An exposed β-strand asks two things of a binding partner: its backbone amides and carbonyls need hydrogen bonds to replace those with water, and the side chains around it need a surface of matching shape and polarity. The site on this target, a DP-EP family protein from Shewanella, combines such strands with loops that mix hydrophobic and polar residues. The binder is an 88-residue miniprotein.

Target sequence: MLKATKSAESTPATVTVIVTVNLNVNGAPVFTYSDENIVINEETTITYALTDNTGKGLKFNGVAFCNPFDGIIDSVNVINNGDSIELTDTDKIVGTTSFQFILTNTVNTLLLVSADPQVINKNKD

Starting binder sequence: QIFKGFIRPGKNLLIFFFQRKGQWQGFFFDIENMSPNEVFKLFAEALKQMGVSEEEIRKIMEEVLENLKKVDPELAEEFKKFIEEEFQ

Modelled complex:
Amino acid sequence: MLKATKSAESTPATVTVIVTVNLNVNGAPVFTYSDENIVINEETTITYALTDNTGKGLKFNGVAFCNPFDGIIDSVNVINNGDSIELTDTDKIVGTTSFQFILTNTVNTLLLVSADPQVINKNKD
Amino acid sequence: QIFKGFIRPGKNLLIFFFQRKGQWQGFFFDIENMSPNEVFKLFAEALKQMGVSEEEIRKIMEEVLENLKKVDPELAEEFKKFIEEEFQ
């Protein structure tokens, strides 16, 4: 019926987005996403999971936010040895945030920034 | 205004934030398996890939240095040395 849990520490909802990286005919990386415009309306952890088809051993290393002070994302965590990166929203601030992924190979001799900014829209609960 | 924290369960983030064209930007790197100097090099390379000119990169590095001095003076000294070696 109804969940009795009403704590500020309630577990956030989870969304998973697949980030696929391929090389085009010129050998340049191309990023595609299973979802490009994420809309959330509650506390949510968005997990970006990497499918690397480049053969370069790519891993998530970080993110570049267009506005780090918009308050939409509260934490960033690289997990699964760089095969995933989690962005967590745990407060009630509404708005839009955008960012690009930063990927490296395991030994940090190659760096890629995703070309198209990704967007998360936080709406009212 | 100081940010309302990107608070992590994973604790090995280094954050570079700066203003460009009147807007704040923030770059977050997982540094678990990297030296500070390696992260500084990756930050510079990321800016280049995003189309930032060498002249603008230098200005950004100086702004980041000033911000870093306020929150982590020891790391700021390492970053200062990096800037001097790479942009002198």

All structures here are predicted, and every change in binding is a computational model's assessment of them, with nothing measured.

At the start, the binder's second strand pairs with the target backbone at Asn61, Val63 and Phe65. Binder aromatics gather around target Pro68 and Phe69, and the binder's first helix lies over target Leu111 and Val113. Each design is made from, and compared with, the best so far, called the template. Edited residues always belong to the binder.

The first design combines Gln25 to Ile, Phe28 to Leu and Val52 to Ala. In the second strand, Gln25 only grazes the target, while Phe28 pairs with the backbone of target Val63 and rests against Val63 and Phe65. Val52, in a loop, has no consistent contact. This is expected to be a much weaker binder. The model cannot place it reliably, so neither new contacts nor the responsible edit can be identified.

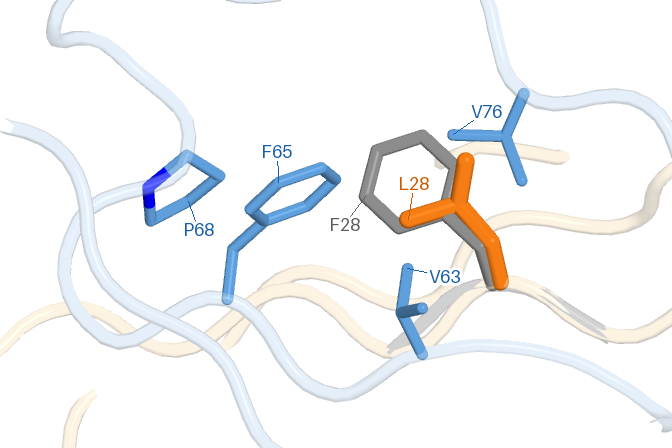
Phe28 to Leu near target Val63, Phe65, Pro68 and Val76, with the old side chain gray, the new one orange and target residues blue. The close-ups each come from a single predicted structure, whose polar contacts are dashed; the discussion ignores those that don't recur across predictions.

Pro9 to Gln alters a loop residue with no lasting hold on the target. A weaker binder is predicted. Gln9 forms a hydrogen bond to the backbone of target Asp74, but binder Met50 loses target Val113. Proline's restraint on the loop may be worth more than an added polar contact.

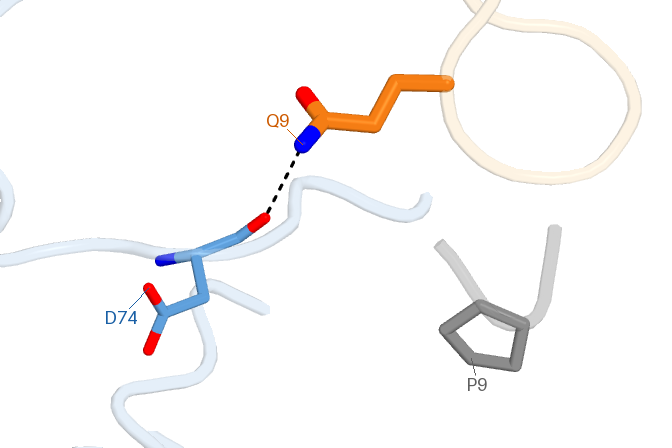
Pro9 to Gln beside target Asp74, with the old binder overlaid on the new pose.

The next design makes three edits: Gly5 to Val, Phe6 to Tyr and Phe29 to Val. Loop residue Gly5 has no regular partner, Phe6 touches target Pro68, and Phe29, in the second strand, touches target Ile102. Binding is expected to weaken. Neither Val5 nor Tyr6 engages the target, and Val29 scarcely reaches Ile102. Lost hydrophobic packing is a plausible cause, though the edits cannot be separated.

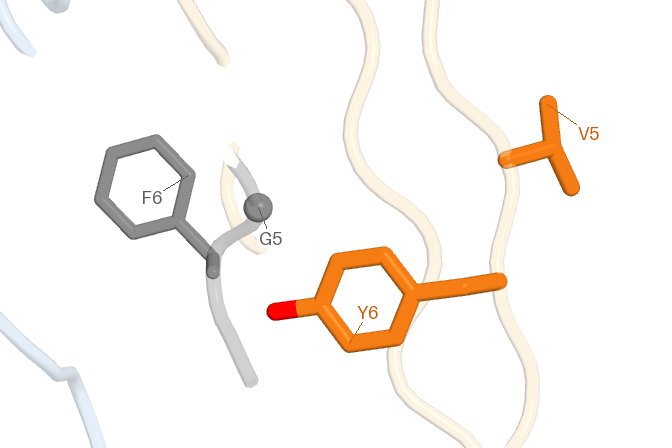
Phe6 to Tyr and Gly5 to Val, with the old binder overlaid on the new pose and no target residue close enough to draw.

Ser53 to Thr adds a methyl group at a loop position that makes no steady contact. Predicted binding is essentially unchanged. Thr53 also stays clear of the target, which probably explains the tolerance, although binder Phe3 slips off target Phe69.

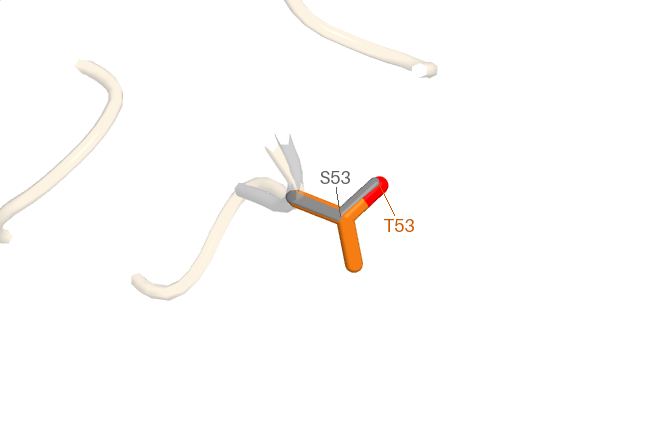
Ser53 to Thr, with no target residue near enough to show.

Phe6 to His, Phe27 to Leu and Phe28 to Tyr replace rings that touch target Pro68, Ala64, and the Val63 and Phe65 pair, respectively. The model expects a weaker binder. Leu27 and Tyr28 keep their predecessors' partners, whereas His6 loses hold of the target, as Tyr6 does. A more polar ring may suit position 6 poorly, but neither replacement is tested alone.

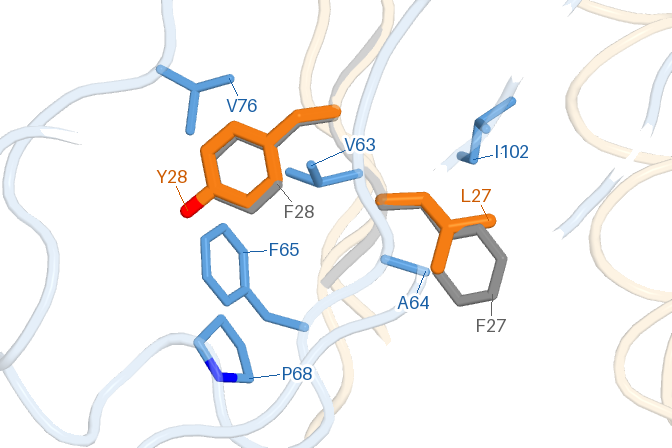
Phe28 to Tyr and Phe27 to Leu, with target Val63, Ala64, Phe65 and Ile102 among the residues drawn.

Met34 to Trp enlarges a loop residue that leans on target Asn108. The result is expected to bind more weakly. Trp34 reaches target Thr104 as well, but the hydrogen bond from the backbone of binder Asp30 to target Asn61 disappears. The rigid indole may be disturbing the end of the paired strand.

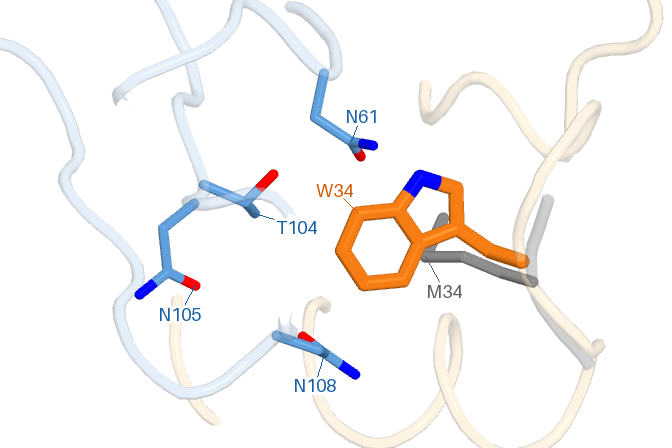
Met34 to Trp among target Asn61, Thr104, Asn105 and Asn108.

Ile15 to Phe, Lys41 to Arg and Val71 to Ile fall in the first strand, first helix and second helix. None of the old residues touches the target consistently. This design is expected to be a stronger binder and becomes the template, carrying all three edits forward. Phe15 settles against target Pro68 and Phe69, Arg41 hydrogen-bonds to the backbone of target Asn108, and Ile71 stays off the interface. Binder Phe27 also gains target Ile102. The added ring and guanidinium are both plausible contributors, but their shares are unknown.

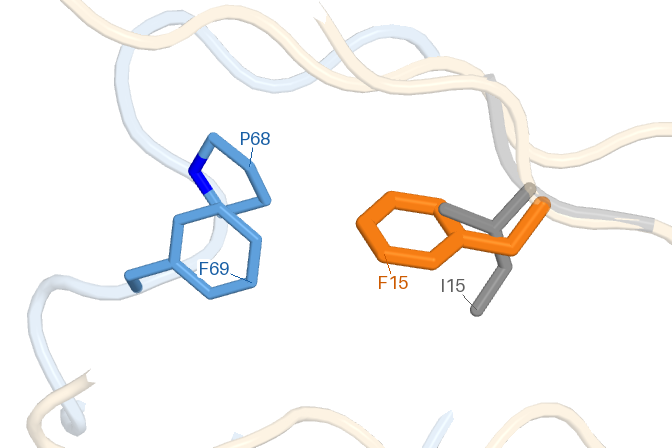
Ile15 to Phe beside target Pro68 and Phe69.

Leu13 to Tyr changes a first-strand residue that touches target Val76. Binding is predicted to stay about level, so the template is retained. Tyr13 has no stable contact and binder Ile7 loses several partners, while binder Phe28 picks up Val76 and binder Trp24 gains target Pro68. These shifts may offset each other.

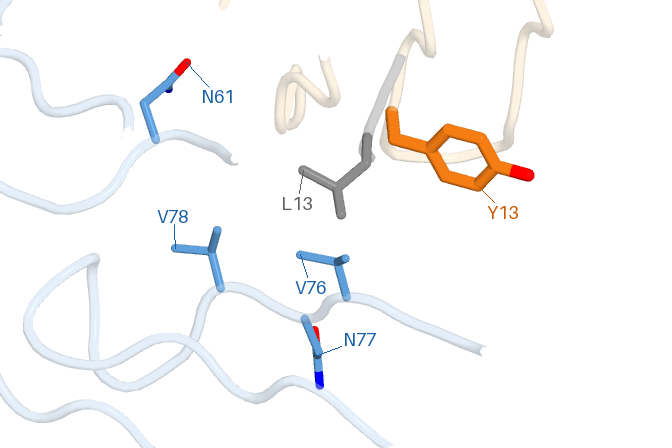
Leu13 to Tyr near target Asn61, Val76, Asn77 and Val78.

Another design joins Gly5 to Val, Phe17 to Ala and Gln25 to Ile. In this template, Gly5 and Gln25 lightly brush the target around Pro68, and Phe17, in the first strand, lies against target Phe69. A far weaker binder is expected. Val5 makes no steady contact, Ile25 remains marginal, and Ala17 still touches Phe69, though with only a methyl group. Losing the ring could be costly, but the other edits cloud the comparison.

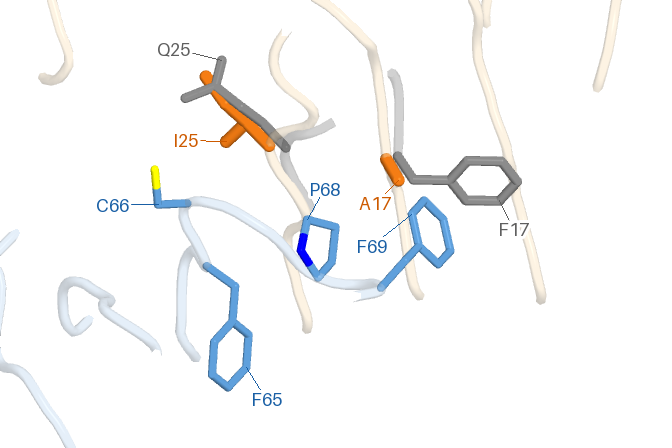
Gln25 to Ile and Phe17 to Ala, with target Phe65, Cys66, Pro68 and Phe69.

Leu42 to Val shortens a first-helix side chain that touches target Thr104 and Leu111. The prediction shows no real change, and the edit is not kept. Val42 retains Leu111 and gives up Thr104, while the backbone of binder Asn33 gains a hydrogen bond to target Asn108. Reaching Thr104 appears to be dispensable.

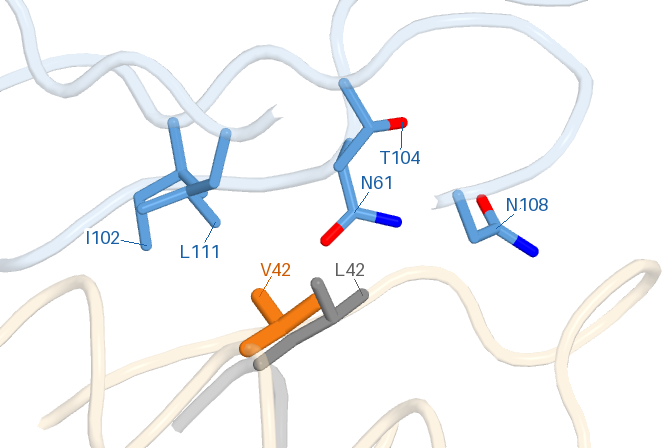
Leu42 to Val with target Asn61, Ile102, Thr104, Asn108 and Leu111.

Met50 to Phe edits the same helix where it meets target Val113. Expected binding falls sharply. Phe50 touches more of the target, adding Ala64 and Gln100, but binder Phe27 loses target Ile102. A rigid ring probably crowds a space that flexible methionine can adapt to.

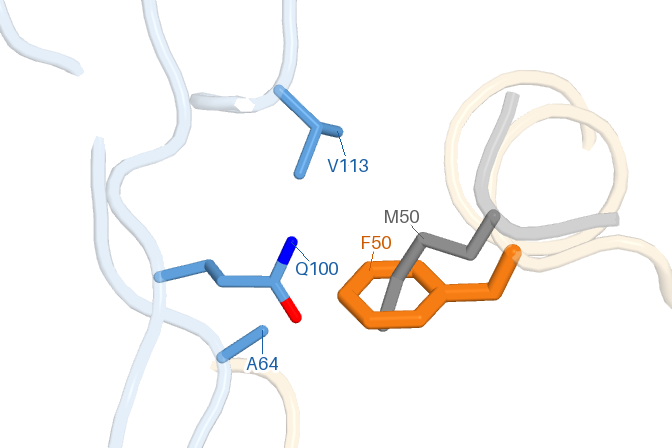
Met50 to Phe among target Ala64, Gln100 and Val113.

Lys4 to Pro, Glu45 to Leu and Gln49 to Arg come together. Lys4 skims the target loop around Phe69. In the first helix, Glu45 and Gln49 both touch target Leu111, and Gln49 hydrogen-bonds to the backbone of Leu111 and Val113. The design is expected to bind about as well as the template, which stays. Pro4 is out of contact, Leu45 touches Leu111, and Arg49 keeps the Leu111 hydrogen bond but only packs against Val113. A level result can conceal opposing effects.

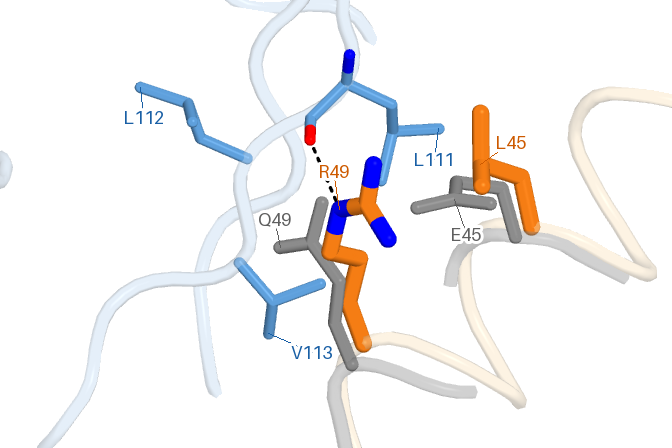
Gln49 to Arg and Glu45 to Leu beside target Leu111, Leu112 and Val113.

Lys4 to Trp, Gly10 to Trp and Gly26 to Leu all add bulk. Lys4 is marginal, but the glycines make backbone hydrogen bonds, Gly10 from a loop to target Val76 and Gly26 from the second strand to target Phe65. The model predicts a much weaker binder. The pose shifts and neither tryptophan finds a partner, although Leu26 keeps its hydrogen bond and presses on target Phe65 and Pro68. There may be little room for side chains where the backbones meet.

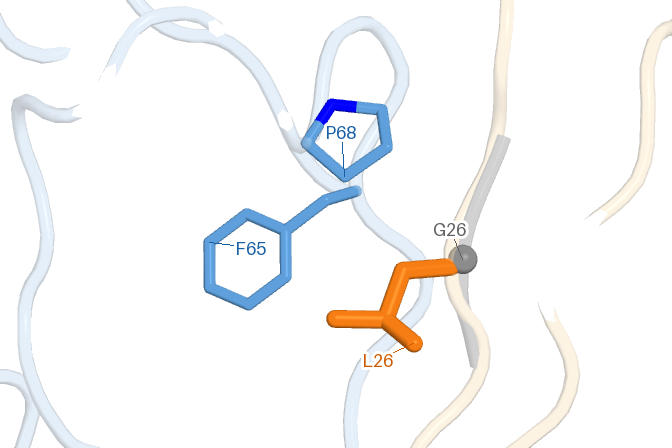
Gly26 to Leu next to target Phe65 and Pro68.

Phe15 to Ile, Trp24 to Phe and Gly26 to Trp act on one region: Phe15 covers target Pro68 and Phe69, Trp24 touches Phe69, and Gly26 pairs with target Phe65. Binding is expected to be far weaker. No trustworthy pose emerges, so any explanation is tentative. Bulk at position 26 is again a suspect, alongside the thinner aromatic cover on Phe69.

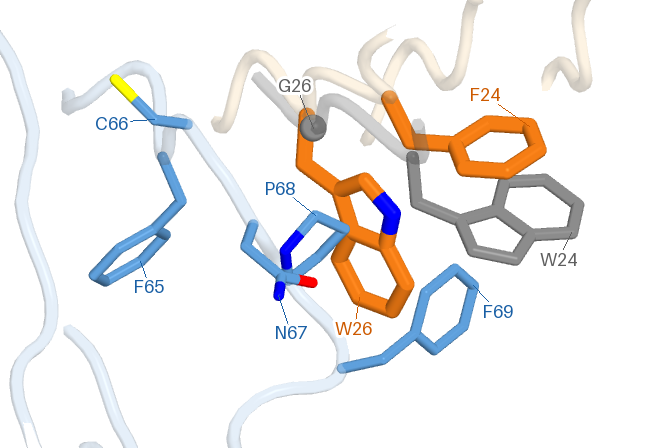
Gly26 to Trp and Trp24 to Phe along the target stretch from Phe65 to Phe69.

Phe29 to Gln puts an amide in place of the ring that meets target Ile102. This is expected to be a much weaker binder. Gln29 still touches Ile102 and adds a hydrogen bond to target Asn61, apparently a poor exchange for a broad nonpolar face. Together with the earlier valine, it suggests that this position needs both size and hydrophobicity.

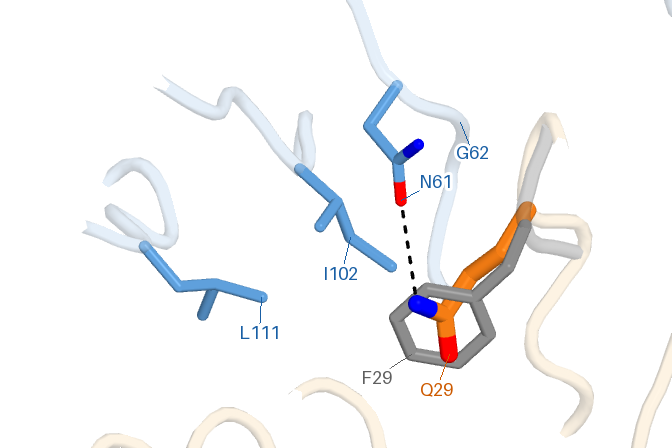
Phe29 to Gln with target Asn61, Gly62, Ile102 and Leu111.

Glu45 to Leu, now alone, replaces the acidic residue lying against target Leu111. A stronger binder is expected, and this design becomes the template. Leu45 hardly contacts Leu111, while binder Gln49 gains target Leu112, so direct packing does not explain the gain. Removing a charge beside a hydrophobic patch may help, as may leucine's preference for helices. The companion edits in the earlier combination presumably masked the benefit.

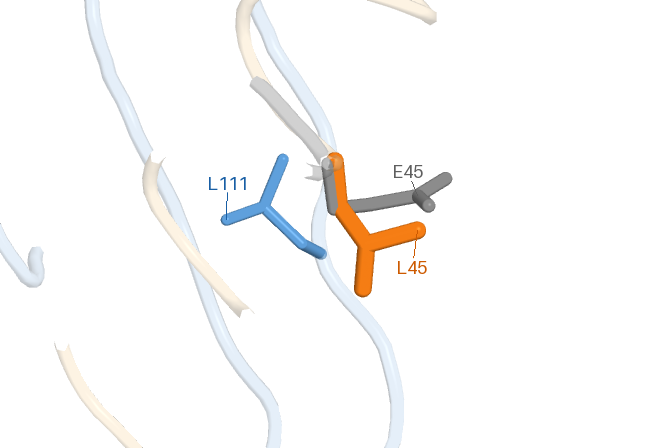
Glu45 to Leu near target Leu111.

The following design carries Phe28 to Leu, Ala46 to Leu and Gln49 to Lys. Phe28 sits on target Val63 and Phe65, Ala46 touches target Leu111, and Gln49 bonds to the target backbone at Leu111 and Val113. Predicted binding drops steeply. Leu28 trades Phe65 for target Val76, Leu46 spreads onto target Ile102 and Val113, and Lys49 loses the hydrogen bonds. Binder Lys4 and Gly5 also lose their backbone bonds to target Phe69. Crowding and lost hydrogen bonds could both contribute.

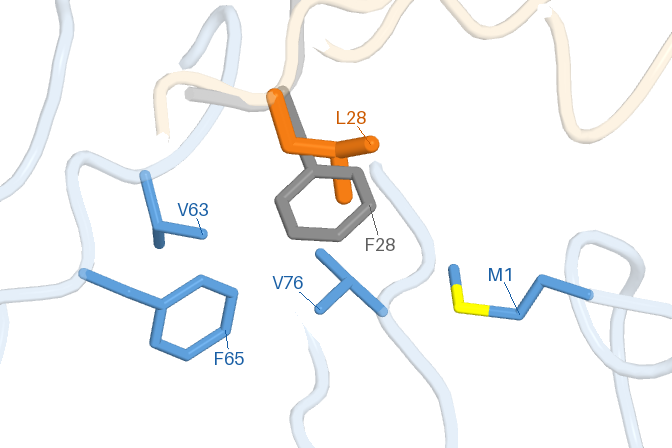
Phe28 to Leu with target Met1, Val63, Phe65 and Val76.

Phe17 to Ala, by itself, removes a ring that touches target Phe69. The expectation is a far weaker binder. Ala17 remains in contact, but binder Lys4 and Gly5 no longer pair with the Phe69 backbone. The ring probably supplies packing and supports the surrounding structure, and its loss could account for the earlier design containing this edit.

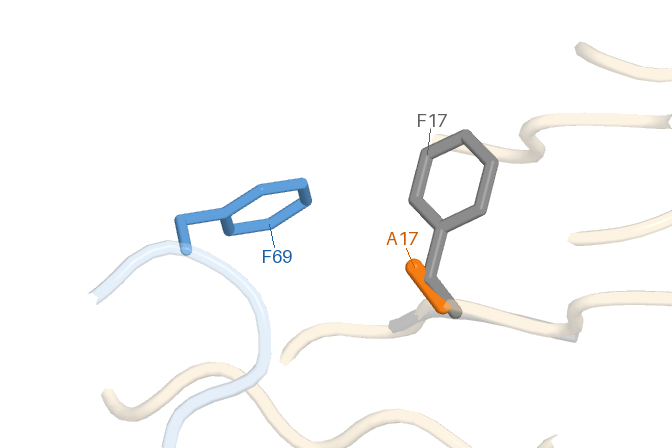
Phe17 to Ala beside target Phe69.

Gln25 to Ile and Phe28 to Leu are combined with Glu32 to Lys. Gln25 grazes the target, Phe28 spans target Val63 and Phe65, and loop residue Glu32 has no steady partner. The design is expected to bind more weakly. Ile25 and Lys32 make only glancing contacts, Leu28 keeps its backbone bond but no longer packs against Val63, and the binder's backbone bonds to target Phe69 are lost. Leucine may be too small here, though it is never tested alone.

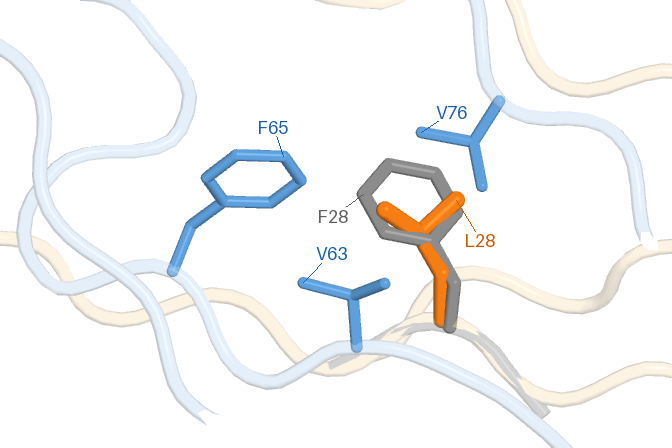
Phe28 to Leu near target Val63, Phe65 and Val76.

The best design overall carries Ile15 to Phe, Lys41 to Arg, Glu45 to Leu and Val71 to Ile. It is expected to be a much stronger binder than the starting protein, and its interface is modelled with confidence.

Final binder sequence: QIFKGFIRPGKNLLFFFFQRKGQWQGFFFDIENMSPNEVFRLFALALKQMGVSEEEIRKIMEEVLENLKKIDPELAEEFKKFIEEEFQ

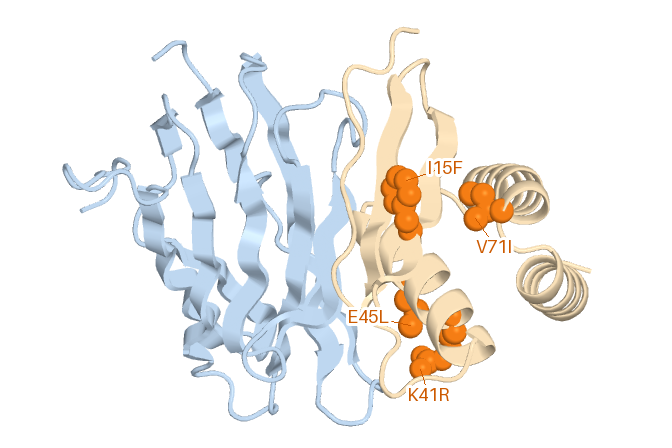
The whole final complex, with the target pale blue, the binder pale orange and side chains that differ from the start as orange spheres.

For this target, the predictions favor backbone pairing flanked by well-fitted hydrophobic side chains. Binder residues 26, 28 and 30 pair with target Phe65, Val63 and Asn61, while the binder's early loop bonds to target Phe69, Asp74 and Val76. The clearest side-chain preferences are for Phe17 against target Phe69, Phe29 against target Ile102 and flexible Met50 against target Val113. Designs with combined edits also point, less firmly, to binder Phe6, Phe15 and Trp24 around target Phe69, and to binder Phe28 over target Val63 and Phe65.

Along the binder's first helix, the predictions favor leucine over glutamate at 45, with Arg41 and Gln49 offering hydrogen bonds to the target backbone. Binder positions 13, 42 and 53 tolerate the replacements tried. The changes to avoid are shrinking Phe17, making Phe29 polar, replacing Pro9 with glutamine, placing large rings at 34 or 50 and, probably, adding bulk at Gly10 or Gly26. Several of these make new contacts yet weaken predicted binding, so an added contact is worth having only if the existing fit survives.